# A minibinder for an HTH hxlR-type domain-containing protein

The target is an HTH hxlR-type domain-containing protein from Methylosinus.

Target sequence: MRKQRHVEYDECPIEGAMDIIGGKWKPSILFRLADGTKRFSELQRLLKTITQRTLTQQLRDLERDRMISRHVYAEVPPRVEYSLTERGRSLEPVLALLFRWGVDNVLAEKATEARQAPAPRRSADGQTSAGRSAKSRAAARPRAAKAER

Starting binder sequence: SRTEELRALLARLDRIRAGLVEEIFRLHDEYAATGLDPAIKAEMERAIDRFNETFARMEAVKEALQ

All structures and binding effects described here come from computation, not from experiment.

## Polar positions and the connecting loop

The first candidate makes the change D14L in helix 1 of the binder, where Asp14 has no stable contact with the target. Predicted affinity falls sharply, so the starting design remains the baseline, the best design so far. Leu14 finds no partner either. Elsewhere, binder Arg17 loses its hydrogen bond to the backbone of target Ala34, while binder Asp29 gains a salt bridge to target Lys48 and binder Met44 meets target Phe99. An acid may be useful near target Arg89, but the contacts at position 14 do not explain so large a drop.

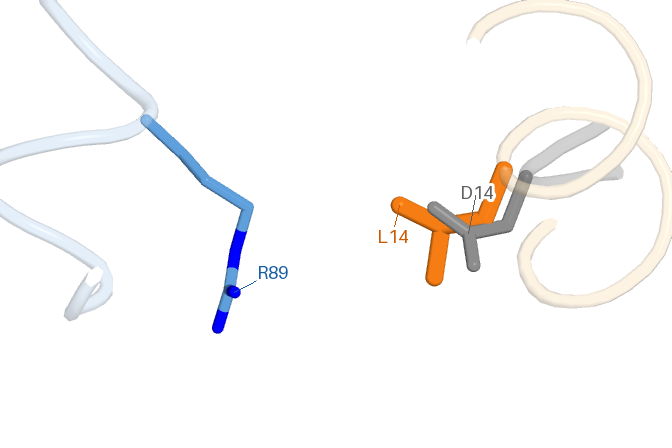
D14L near target Arg89, with the old side chain in gray, the new one in orange and the target in blue. Throughout, dashed lines are the polar contacts of just the one model drawn; the discussion ignores those that don't recur across predictions.

In helix 2, E45D shortens a glutamate that lies against target Arg100 and close to the like charge of target Asp104. Predicted affinity rises, and this candidate becomes the baseline. Asp45 is still near that acid, but it now forms a salt bridge and a backbone hydrogen bond with Arg100. The shorter side chain probably holds its carboxylate in a better place to pair with the arginine.

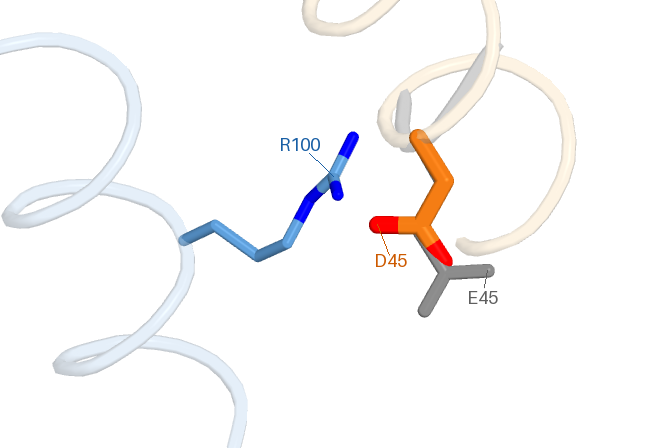
E45D beside target Arg100, with the old binder laid onto the new pose.

K62T alters the far end of helix 2. Lys62 pairs with target Glu86 in the starting model but has no lasting contact in the current baseline. Predicted affinity is about the same, and the lysine stays. Thr62 makes no steady contact either, which suggests that the intermittent salt bridge contributes little.

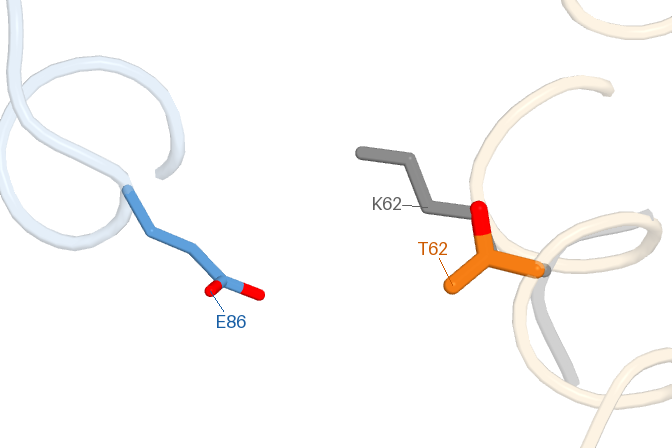
K62T and target Glu86.

G35S gives a side chain to a glycine in the binder's loop that sits clear of the target. The candidate comes out level in the prediction and is not carried forward. Ser35 also stays out of contact, so it presumably has little to add or disturb.

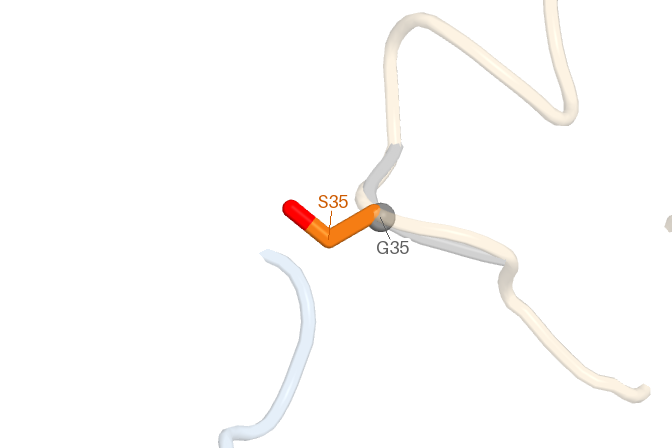
G35S, with the old binder laid onto the new pose and no target residue close enough to draw.

## The nonpolar faces of the two helices

I48L swaps one hydrophobic isomer for another in helix 2, where Ile48 rests against target Ala96 and Arg100. Predicted affinity hardly moves, and the baseline keeps isoleucine. Leu48 holds both contacts and also reaches target Phe99. The site seems to accept either shape, and an added contact need not bring a predicted gain.

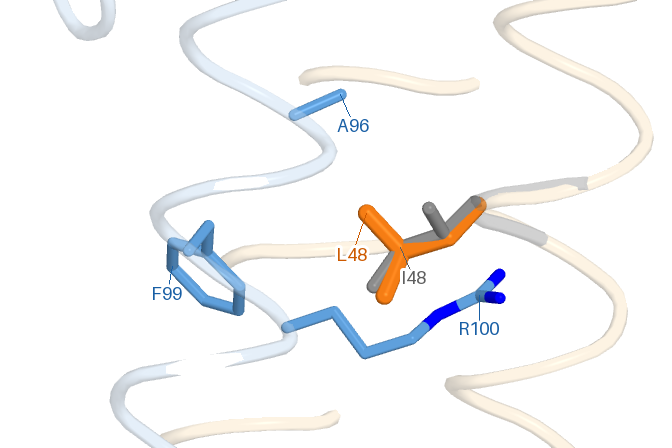
I48L among target Ala96, Phe99 and Arg100.

On helix 1, F25L replaces a ring that nestles among target Phe31, Arg32 and Phe99. By the model, this candidate is much less likely to bind, and it is set aside. Leu25 still touches Phe31 and Arg32 but loses Phe99, which binder Met44 now contacts. Leucine is hydrophobic, yet it probably lacks the reach and flat surface needed to span both target rings.

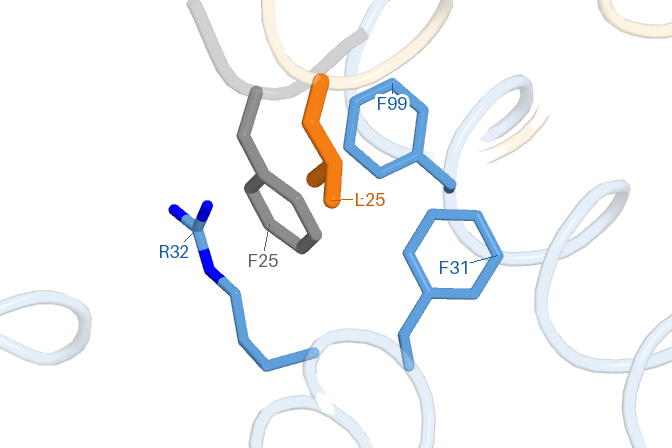
F25L with target Phe31, Arg32 and Phe99.

F55E puts an acid on helix 2 in place of a ring that lies across target Arg89, Ser90, Glu92 and Pro93. Predicted affinity is far lower, so Phe55 stays. Glu55 forms a salt bridge with Arg89 and keeps Pro93, but gives up the rest of the patch. Binder Arg17 also loses its bonds to target Ala34 and Glu92, and binder Asp45 loses its backbone hydrogen bond with target Arg100. The new charge pair apparently cannot replace broad packing, which may also steady the other contacts.

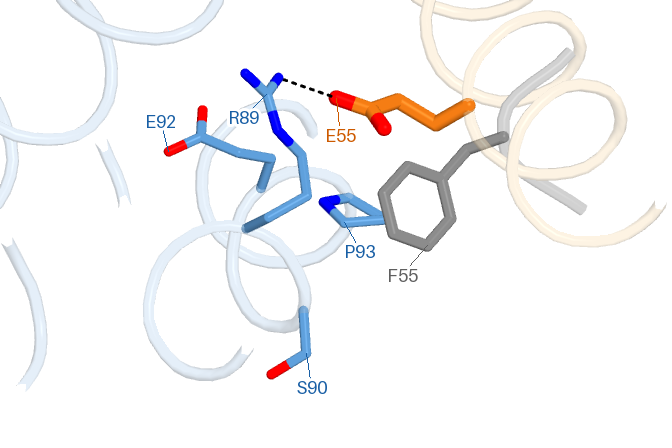
F55E facing target Arg89, Ser90, Glu92 and Pro93.

One turn earlier in the helix, N52S trims an asparagine that touches target Pro93. The prediction is essentially unchanged, and the baseline stands. Ser52 has no consistent partner, binder Ile48 slips off target Ala96, and binder Phe55 leaves target Ser90. The asparagine's contact therefore seems to be worth little.

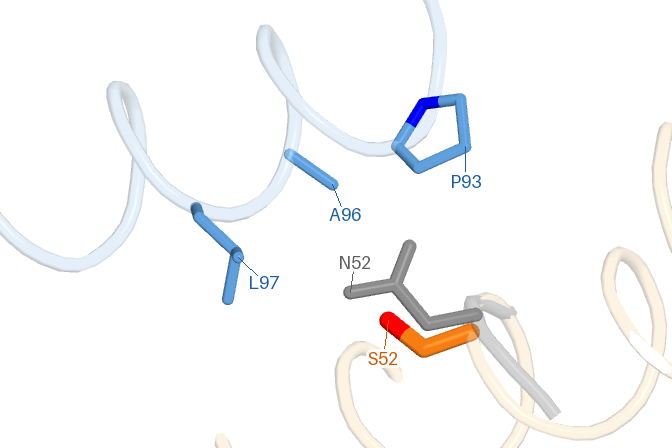
N52S near target Pro93, Ala96 and Leu97.

F55V returns to the binder ring that covers target Arg89, Ser90, Glu92 and Pro93, this time with a small nonpolar residue. The candidate comes out behind in the prediction and is dropped. Val55 reaches only Pro93. Both replacements here cover less surface than phenylalanine, and valine's milder penalty may reflect that it brings no negative charge near Glu92.

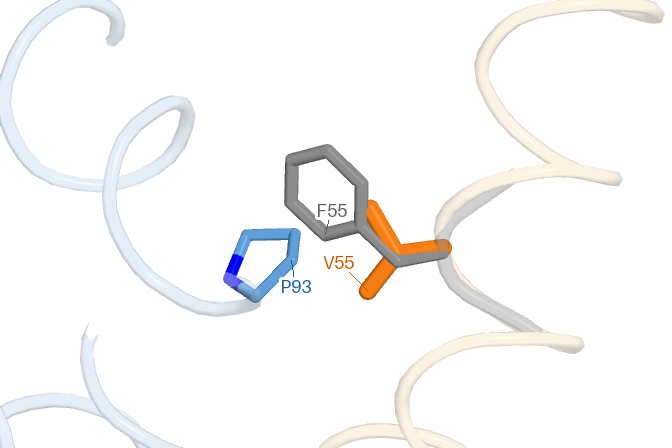
F55V and target Pro93, with the old binder laid onto the new pose.

## Helix 1 around target Phe31 and Asp35

E22K reverses the charge of a binder glutamate that presses against another acid, target Asp35. Predicted affinity is higher, and E22K joins E45D in the baseline. Lys22 still lies against Asp35, although no salt bridge appears. The likely benefit is relief from repulsion between the two carboxylates.

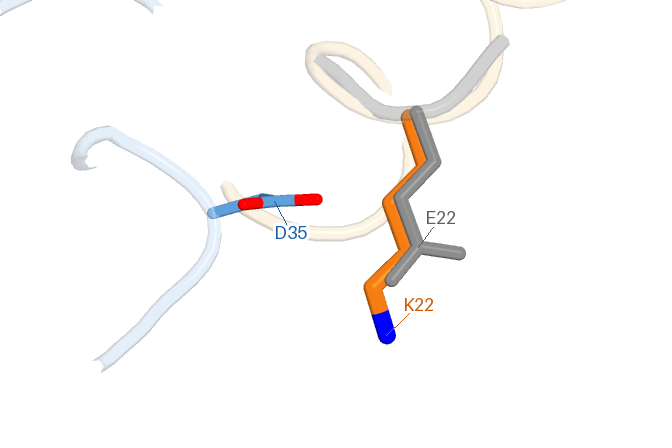
E22K next to target Asp35.

F25Q places a polar amide where the binder's ring meets target Phe31, Arg32 and Phe99. Predicted affinity falls steeply, and the change is not kept. Gln25 touches Phe31 and hydrogen-bonds to its backbone, but loses Arg32 and Phe99. The binder shifts on the target, bringing its Ile24 against Phe31 and its Met44 and Ile48 against Phe99. Neither the hydrogen bond nor the rearrangement appears to make up for the aromatic packing.

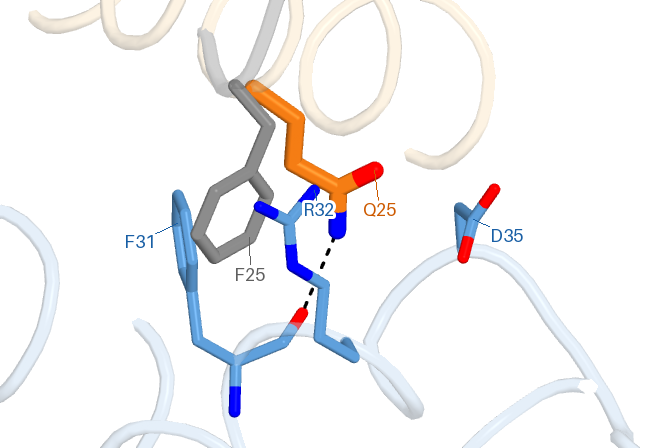
F25Q with target Phe31, Arg32 and Asp35, the old binder laid onto the new pose.

## The target surface from Pro93 to Ala111

In the binder's loop, L36Q replaces a leucine that contacts target Ala111. The candidate is about as likely to bind as the baseline, by the model, and leucine is retained. Gln36 only grazes target Leu107, Ala108 and Ala111. Close nonpolar contact probably matters little at this edge of the interface.

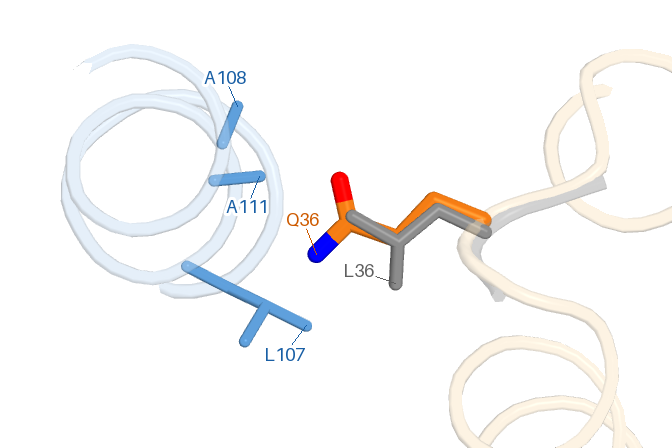
L36Q alongside target Leu107, Ala108 and Ala111.

K41R exchanges one positive residue for another early in helix 2, where Lys41 leans on target Val103 and forms a salt bridge with target Asp104. Predicted affinity is lower, so the lysine remains. Arg41 preserves the salt bridge, but it loses Val103 and brings its charge close to target Arg100. Lost packing and added repulsion plausibly account for the result.

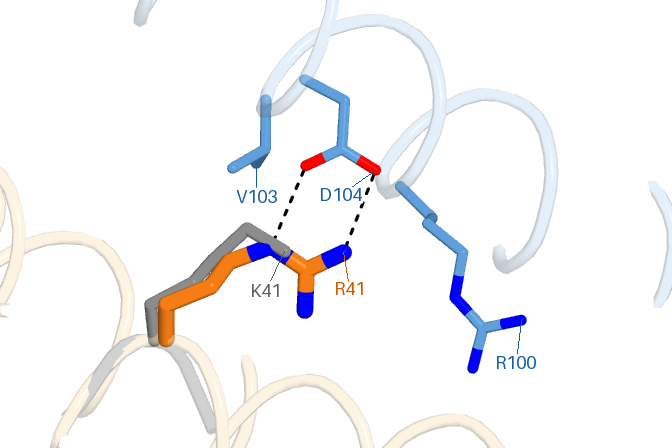
K41R among target Arg100, Val103 and Asp104.

N52L puts a nonpolar side chain of similar size in place of the binder asparagine that touches target Pro93. This candidate comes out ahead in the prediction, and the change enters the baseline. Leu52 contacts both Pro93 and target Leu97, though binder Ile48 loses target Ala96. Since serine makes no clear difference here, the gain probably comes from the added hydrophobic contact more than from removing the amide.

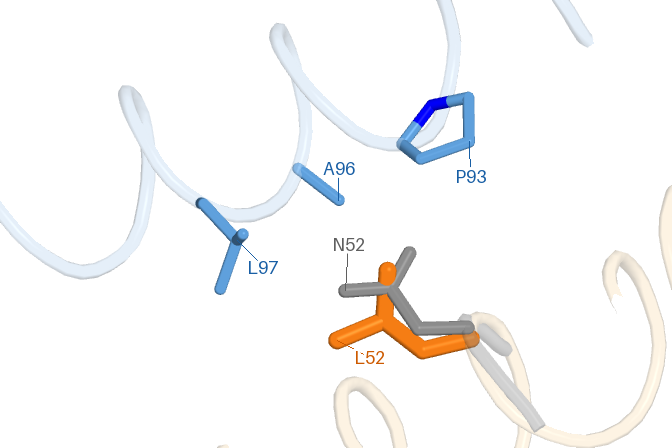
N52L opposite target Pro93, Ala96 and Leu97.

## Helix 1 against target Phe99

H28L replaces a binder histidine that sits against target Phe99. Predicted affinity holds steady, and the baseline keeps histidine. Leu28 maintains the contact, while binder Met44 and Ile48 also reach Phe99. This position seems able to serve with or without a ring.

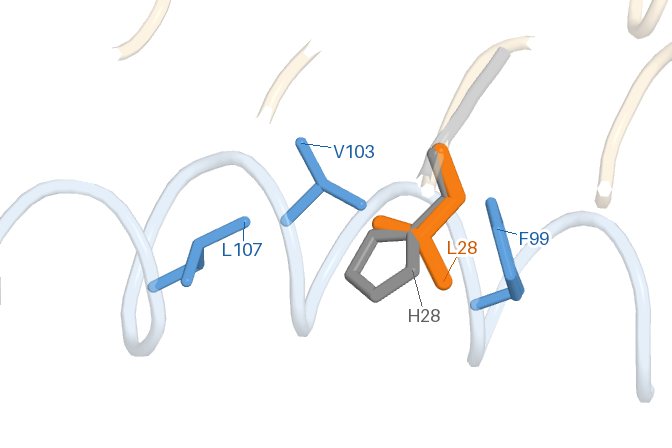
H28L near target Phe99, Val103 and Leu107.

F25R introduces a long, positive side chain at the binder position that contacts target Phe31, Arg32 and Phe99. The candidate comes out far behind in the prediction, so Phe25 is retained. Arg25 forms a salt bridge with target Asp35 and a hydrogen bond to the backbone of Phe31, but it lies against the like-charged Arg32 and no longer packs with either target ring. As with glutamine, new polar bonds seem a poor exchange for the fit of phenylalanine.

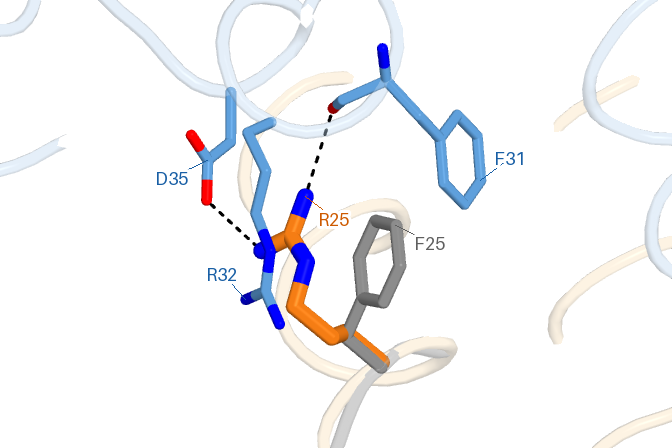
F25R with target Phe31, Arg32 and Asp35, the old binder laid onto the new pose.

## The whole interface

The best design in the series carries E22K+E45D+N52L. Its predicted affinity is much higher than that of the starting design, and its interface is modelled with confidence.

Final binder sequence: SRTEELRALLARLDRIRAGLVKEIFRLHDEYAATGLDPAIKAEMDRAIDRFLETFARMEAVKEALQ

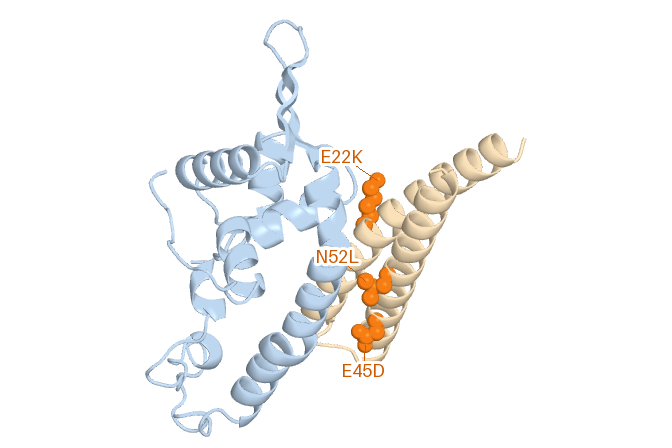
The final complex, with the target in pale blue, the binder in pale orange and the side chains of E22K+E45D+N52L as orange spheres.

The predictions favor phenylalanine at binder positions 25 and 55. Phe25 spans target Phe31, Arg32 and Phe99, while Phe55 covers the patch from target Arg89 to Pro93. Leucine at binder position 52 extends this packing to target Leu97.

Around these nonpolar contacts, the model prefers charges matched in both sign and shape: binder Lys22 by target Asp35, binder Lys41 by target Asp104, and binder Asp45 by target Arg100. It also strongly prefers aspartate to leucine at binder position 14, which pairs with target Arg89 in the final model. Binder positions 28, 35, 36, 48 and 62 each tolerate the one alternative tried.

The changes to avoid, by these predictions, are removing either phenylalanine ring, placing an acid against target Asp35, and bringing an arginine close to target Arg100. A new salt bridge or hydrogen bond is not expected to help if it costs the binder its aromatic packing.